The target was tRNA 2-thiouridine synthesizing protein A from Thiomicrospira.

Target sequence: MPPDQPHTLDLRGLKCPMPVIKTQQAARQLNHDCIMEVWVTDPAAERDLASWCRINKHQLLSVSPHDADKPQTSPQSWKIQLKLRQNNPTQHG

Starting nanobody, numbered sequentially along the chain: QVQLVESGGALVQPGGSLRLSCAASGFTVSENSMRWYRQAPGKEREWVAGMTAFEGVPSYEDSVKGRFTISRDDARNTVYLQMNSLKPEDTAVYYCNVFLREEYWGQGTQVTVSS

Modelled complex:
Amino acid sequence: MPPDQPHTLDLRGLKCPMPVIKTQQAARQLNHDCIMEVWVTDPAAERDLASWCRINKHQLLSVSPHDADKPQTSPQSWKIQLKLRQNNPTQHG
Amino acid sequence: QVQLVESGGALVQPGGSLRLSCAASGFTVSENSMRWYRQAPGKEREWVAGMTAFEGVPSYEDSVKGRFTISRDDARNTVYLQMNSLKPEDTAVYYCNVFLREEYWGQGTQVTVSS
Repeated sequence: MPPDQPHTLDLRGLKCPMPVIKTQQAARQLNHDCIMEVWVTDPAAERDLASWCRINKHQLLSVSPHDADKPQTSPQSWKIQLKLRQNNPTQHG
Repeated sequence: QVQLVESGGALVQPGGSLRLSCAASGFTVSENSMRWYRQAPGKEREWVAGMTAFEGVPSYEDSVKGRFTISRDDARNTVYLQMNSLKPEDTAVYYCNVFLREEYWGQGTQVTVSS
């Protein structure tokens, strides 16, 4: 299984603390290191996810604008990439 | 009381280098996501680079990757943008940005890349 296939969460529209809660719930369903891509609009979500990654020893890889939602007047969307470090040994390794 | 002050903008030739500074006051740079934007004449302001809170992970817009480097000096509460291999399309006013309870911008610093 390639470790770099991202798992995408669309959390746009959710307000603090829901983006972190949903990210944590999704991470608990994964049993290996992987990349998760999270989409948010709450301006506080990036800092909250950065803190969550630091506490849980995950890696925050990047934060960039999410161009698929080019706004006319709507809030800026952000694409946040995380590397989950589940610290799980391989089942057969 | 929140203030961002950019400096370091200049006229340079293509291929040249500049280092921009964003001195911050009223908040702690290392505890917040810090961003650089730029705005060329007649165009919308566009994101250039960002650095995450705490661990300080850099990210870049595709056209500047490998040429620009964002960094910070936590003791001086200052963010930098090192710009190498400058091109005429990099000509813009560069702005430092943070979101606290609302969005804050500096006044900007002009970078001009021209023969």

All structures and binding effects described here were computed, and experiments might show otherwise.

The first step made the mutation E31Y in the binder's CDR1, where E31 formed a backbone hydrogen bond to target R47. The sequence containing E31Y was predicted to bind far more loosely than the starting design, which remained the reference, the best design so far. The variant could not be placed on the target with confidence. A backbone bond does not require a particular side chain, so the original contact did not explain the loss.

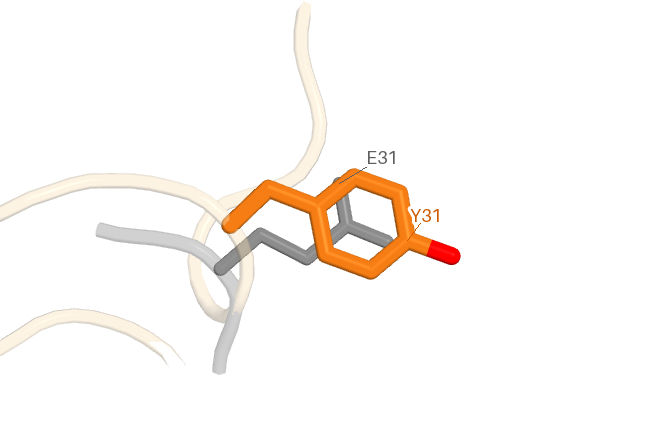
The E31Y site, with no target residue near enough to draw, in the colours used for the close-ups: old side chain gray, new side chain orange and any target residues blue. Only one of the repeated predictions is pictured each time, with dashes for its possible hydrogen bonds; only those that persist from model to model count as bonds in the text.

The second step combined F99R and E103N in CDR3. Binder F99 rested against target P43, while E103 had no steady partner on the target. The variant showed far poorer predicted binding and was dropped. No reliable binding mode emerged, and the loss could not be assigned to either mutation alone.

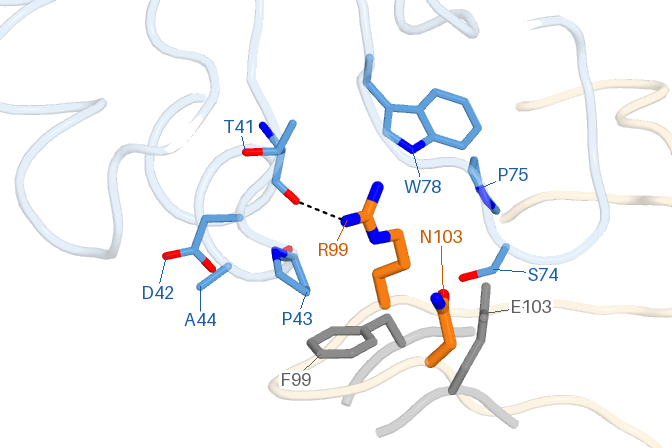
F99R and E103N, shown with target residues including D42, P43, A44 and W78.

The next mutation, S59A, changed a CDR2 serine that hydrogen-bonded to the backbone of target V63. With S59A, the computed affinity fell sharply, and serine was retained. The modelled complex became uncertain. Alanine is serine without its hydroxyl, which suggested that the bond from this group to the target strand was an important anchor.

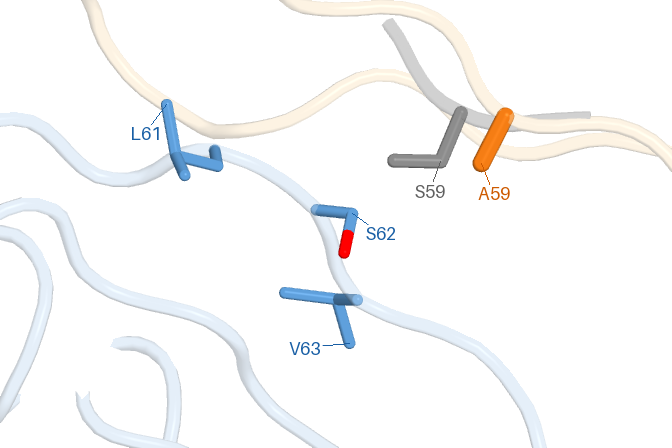
S59A beside target L61, S62 and V63.

In CDR1, S33K replaced a serine that lay against target E46 and hydrogen-bonded to it. With S33K, the binder was predicted to rank far below the reference, which stood. The variant had no dependable position on the target. Although lysine can pair with glutamate, its long side chain probably could not fit where a small serine had already reached E46.

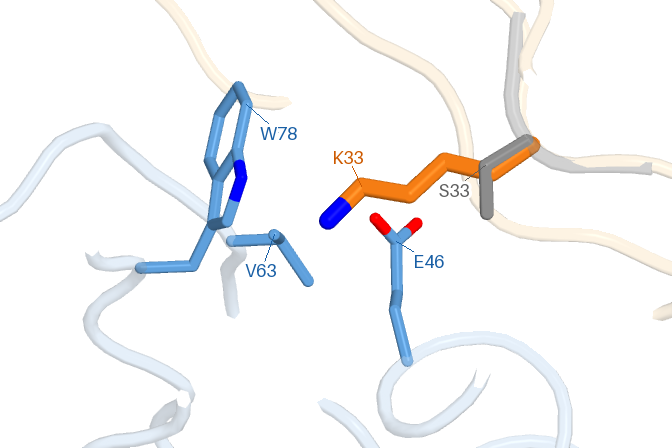
S33K laid onto the reference pose, with target E46, V63 and W78.

The neighbouring mutation N32Y altered a CDR1 asparagine that only grazed target R47. The sequence containing N32Y bound about as tightly as the reference in the prediction and was not adopted. The tyrosine lay against R47, as aromatic rings often do with arginine, but the added contact brought no evident advantage.

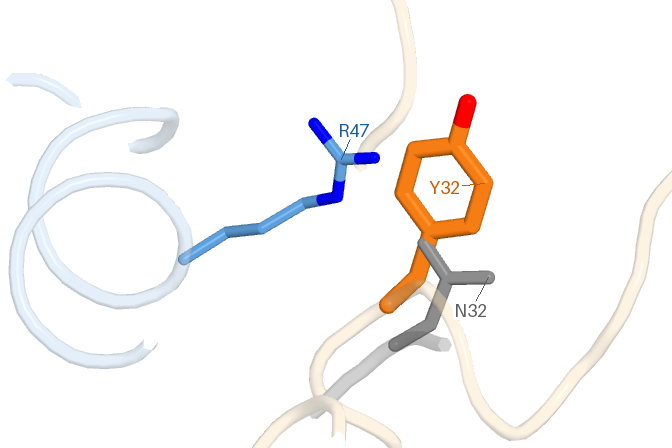
N32Y beside target R47.

The following step, A53L, enlarged a CDR2 alanine that made only glancing contact with target R47 and A50. The A53L variant showed essentially unchanged predicted binding, so alanine stayed. Leucine pressed against target E46, R47 and A50, while binder F54 lost its contacts with target A50 and S51. The two adjacent side chains may have competed for the same stretch of helix, cancelling any gain.

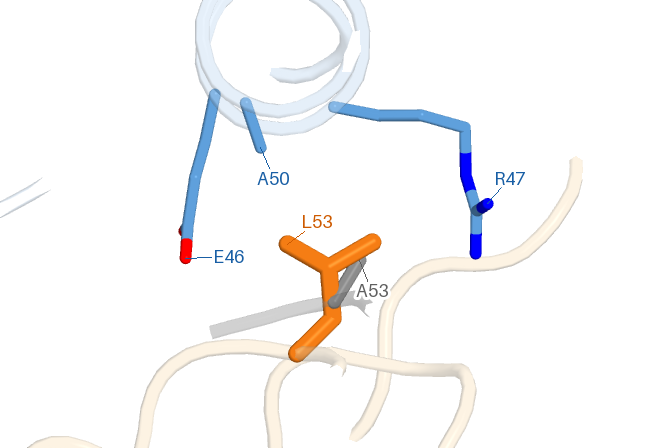
A53L with target E46, R47 and A50.

R35D and F54I were then made together. In CDR1, R35 formed a salt bridge with target E46 and leaned on target W78; in CDR2, F54 covered target A50, S51 and R54. With both mutations, the predicted affinity fell steeply, and neither was kept. No trustworthy arrangement of the complex was found. Aspartate would be expected to repel E46, although this step did not separate that effect from the change at position 54.

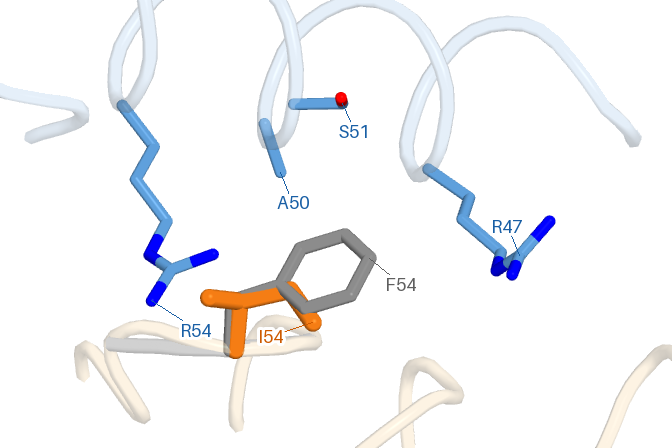
F54I in the double variant laid onto the reference pose, with target R47, A50, S51 and R54.

R35M next changed only the arginine that engaged target E46 and W78. With R35M, the binder ranked far below the reference in predicted binding, and arginine was retained. The variant's placement was again uncertain. Methionine is long and flexible but uncharged, so the likeliest cause was loss of the salt bridge, which neither it nor aspartate could form.

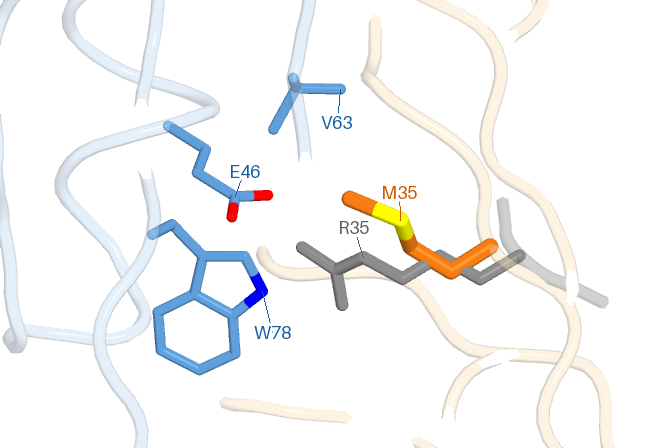
R35M with target E46, V63 and W78.

In CDR3, F99M replaced the ring that rested on target P43. The sequence containing F99M was predicted to bind more loosely and was set aside. Methionine touched both P43 and A44 of the target, but the backbone hydrogen bond between binder E31 and target R47 disappeared. A small shift in how the binder sat may have cost more than the local packing supplied.

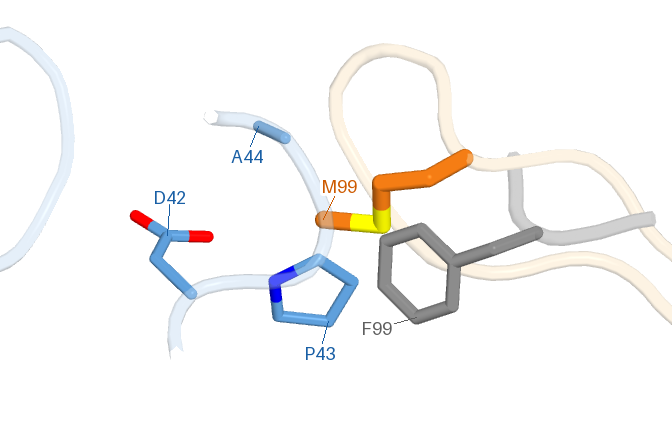
F99M beside target D42, P43 and A44.

The next step paired T52S and F54L in CDR2. Binder T52 lay against target L60, and F54 against target A50, S51 and R54. The variant showed better predicted binding and became the reference, carrying both mutations forward. Each new residue kept its predecessor's partners, and binder A53 gained packing against target R47. Smaller side chains perhaps let the loop settle more closely, but neither mutation could be credited separately.

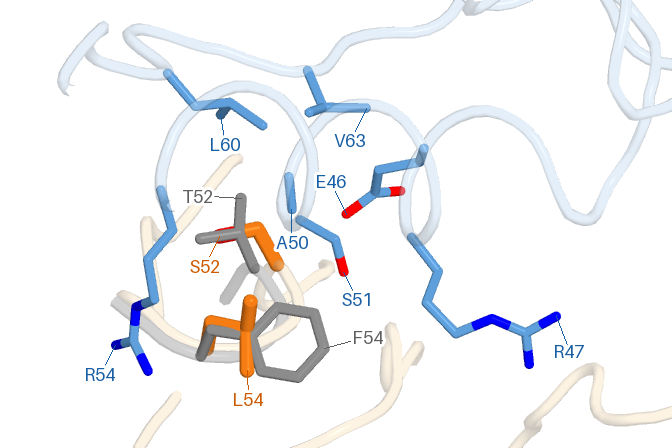
T52S and F54L, with target residues including R47, A50, S51, R54 and L60.

N32E in CDR1 and V57N in CDR2 followed. In the new reference, N32 hydrogen-bonded to target R47, and V57 made nonpolar contact with target L60. With this pair, the computed affinity fell, and the reference was unchanged. Binder E32 formed a salt bridge with R47, and N57 hydrogen-bonded to the backbone of L60. Binder E55 also bonded to that backbone but gave up its salt bridge with target R54. The new polar contacts may not have repaid the loss of that bridge and of the valine packing, since polar groups must shed water before they pair.

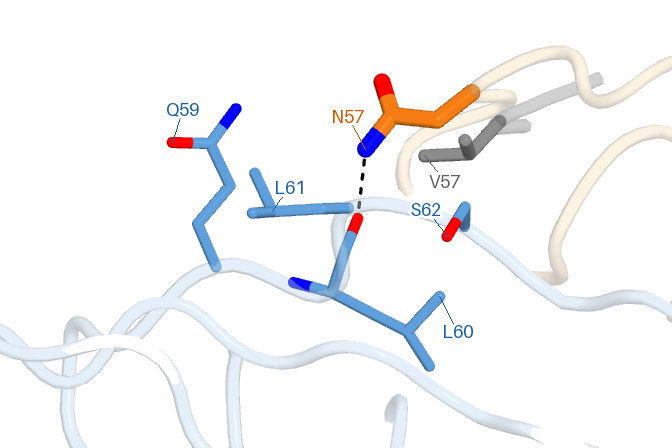
V57N beside target Q59, L60, L61 and S62.

F99R was then made alone, replacing a phenylalanine that now touched target P43 and A44. With F99R, the binder was predicted to rank above the reference, and the mutation was carried forward. Arginine kept only the P43 contact, and binder A53 lost its packing against target R47, so the contacts did not explain the gain. The loss in the second step might have come from E103N or from the earlier CDR2 sequence, a reminder that a failed pair does not rule out each of its members.

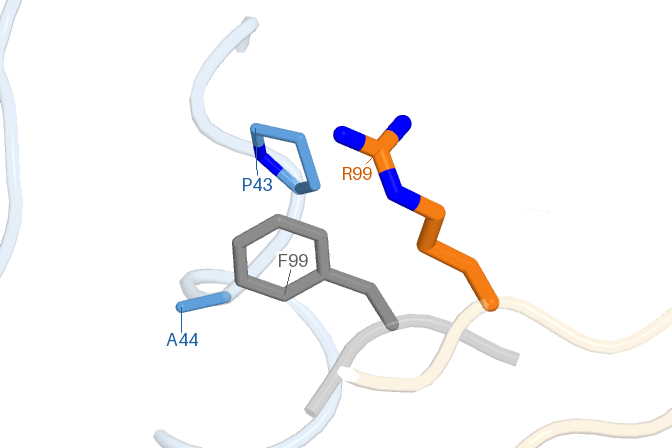
F99R beside target P43 and A44.

R99Q then exchanged that arginine, which lay against target P43, for glutamine. The sequence containing R99Q was predicted to bind more tightly and became the reference. Glutamine preserved the P43 contact, leaving no obvious structural cause. Since arginine and glutamine had each helped as single mutations and methionine had not, the site possibly suited a polar tip on a chain whose methylene groups could still meet the proline.

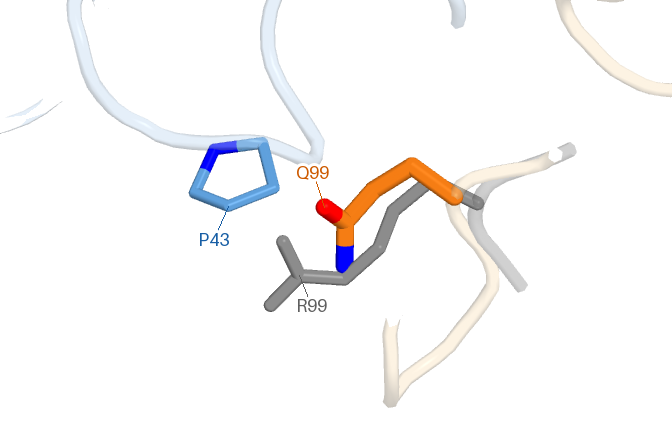
R99Q beside target P43.

Back in CDR2, L54I altered the leucine that sat against target A50 and S51. The L54I variant showed poorer predicted binding, and leucine stayed. Isoleucine reached the same residues, so the difference was presumably one of shape. It branches closer to the backbone than leucine and may have fitted the loop or the helix surface less comfortably.

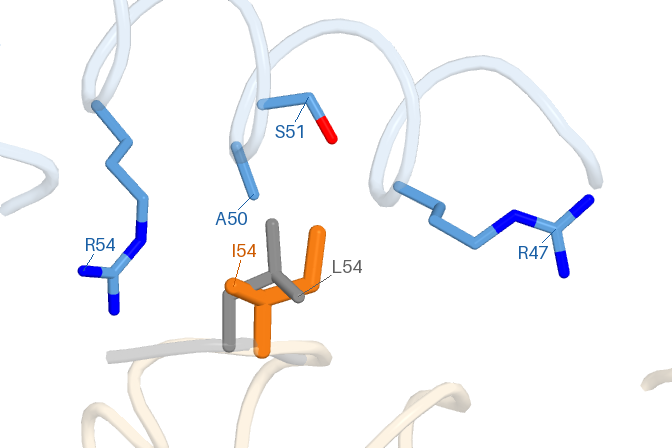
L54I with target R47, A50, S51 and R54.

A53P changed the adjacent alanine, which by now made a backbone hydrogen bond to target E46 and touched target R47. With A53P, the predicted affinity stayed about where it was, and the mutation was not kept. Proline lay against both residues without the hydrogen bond, consistent with its lack of a backbone NH. Added packing or loop rigidity may have offset that loss.

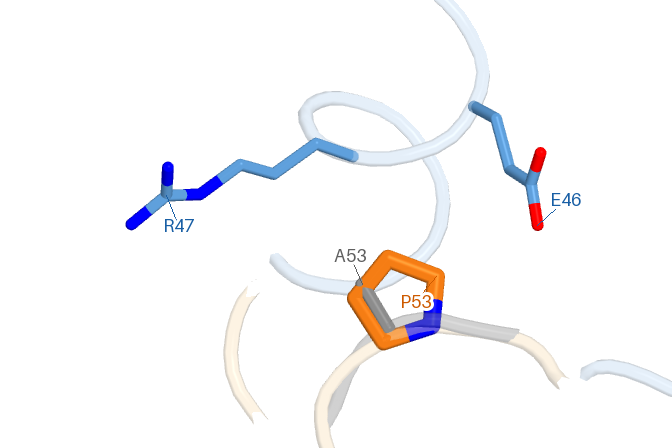
A53P beside target E46 and R47.

L54Y placed an aromatic ring where the CDR2 leucine met target A50 and S51. With L54Y, the binder was expected to rank below the reference, and leucine was again retained. Tyrosine hydrogen-bonded to target R47 and spread across R47, A50, S51 and R54, but binder E55 lost its salt bridge with target R54. The bulky ring probably disturbed that charge pair, and its wider footprint did not compensate.

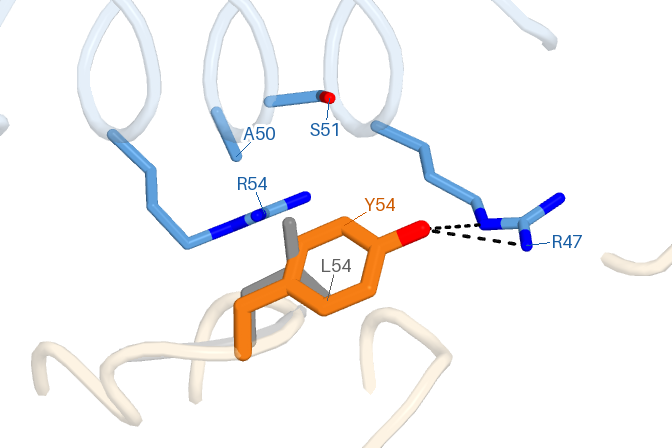
L54Y with target R47, A50, S51 and R54.

Another step combined S52V and S59P in CDR2. Binder S52 only brushed target E46, L60 and V63, whereas S59 hydrogen-bonded to the V63 backbone. The sequence containing both mutations was predicted to bind far more loosely and was discarded. Its orientation on the target could not be established. Proline, like alanine before it, removed the hydroxyl at position 59, a plausible cause, although a contribution from S52V could not be excluded.

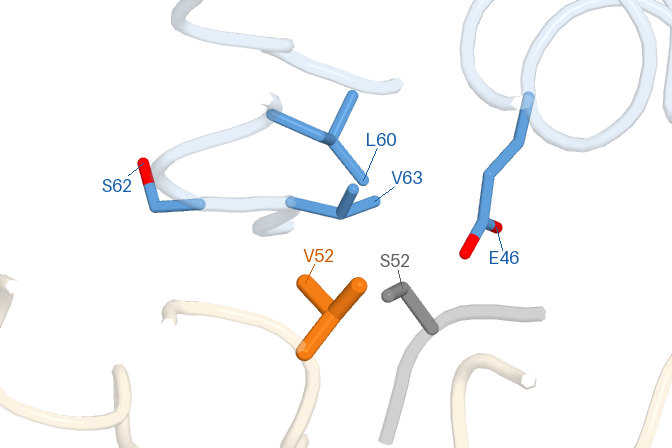
S52V with target E46, L60, S62 and V63.

The best design overall carried T52S, F54L and F99Q. Its predicted binding was far better than that of the starting nanobody, and its interface was modelled with moderate confidence.

Final sequence: QVQLVESGGALVQPGGSLRLSCAASGFTVSENSMRWYRQAPGKEREWVAGMSALEGVPSYEDSVKGRFTISRDDARNTVYLQMNSLKPEDTAVYYCNVQLREEYWGQGTQVTVSS

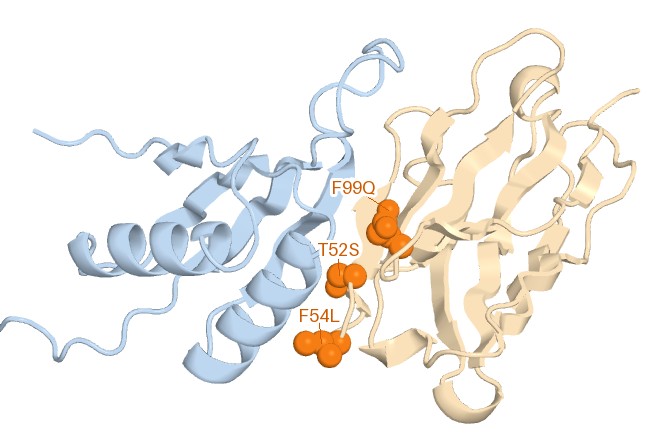
The whole final complex, with the target pale blue, the binder pale orange and the side chains changed by T52S, F54L and F99Q as orange spheres.

For this target, the predictions favored a binder that preserved its polar anchors: a small serine at 33 and a positively charged arginine at 35 facing target E46, and a serine hydroxyl at 59 for the backbone of target V63. They also favored glutamate over tyrosine at 31. Around these positions, binder W47, which was never varied, covered target S64, P65 and W78, binder V57 supplied nonpolar contact with target L60 and L61, and binder E55 paired with target R54.

Where change helped, the predictions favored serine at 52 together with leucine at 54, the leucine lying against the target helix, and a polar side chain at 99 beside target P43, with glutamine the best of those tried. Binder positions 32 and 53 accepted larger residues without benefit. The changes to avoid were those that removed or crowded the polar anchors, put isoleucine or tyrosine at 54 or methionine at 99, or gained new contacts at the expense of the E55 salt bridge.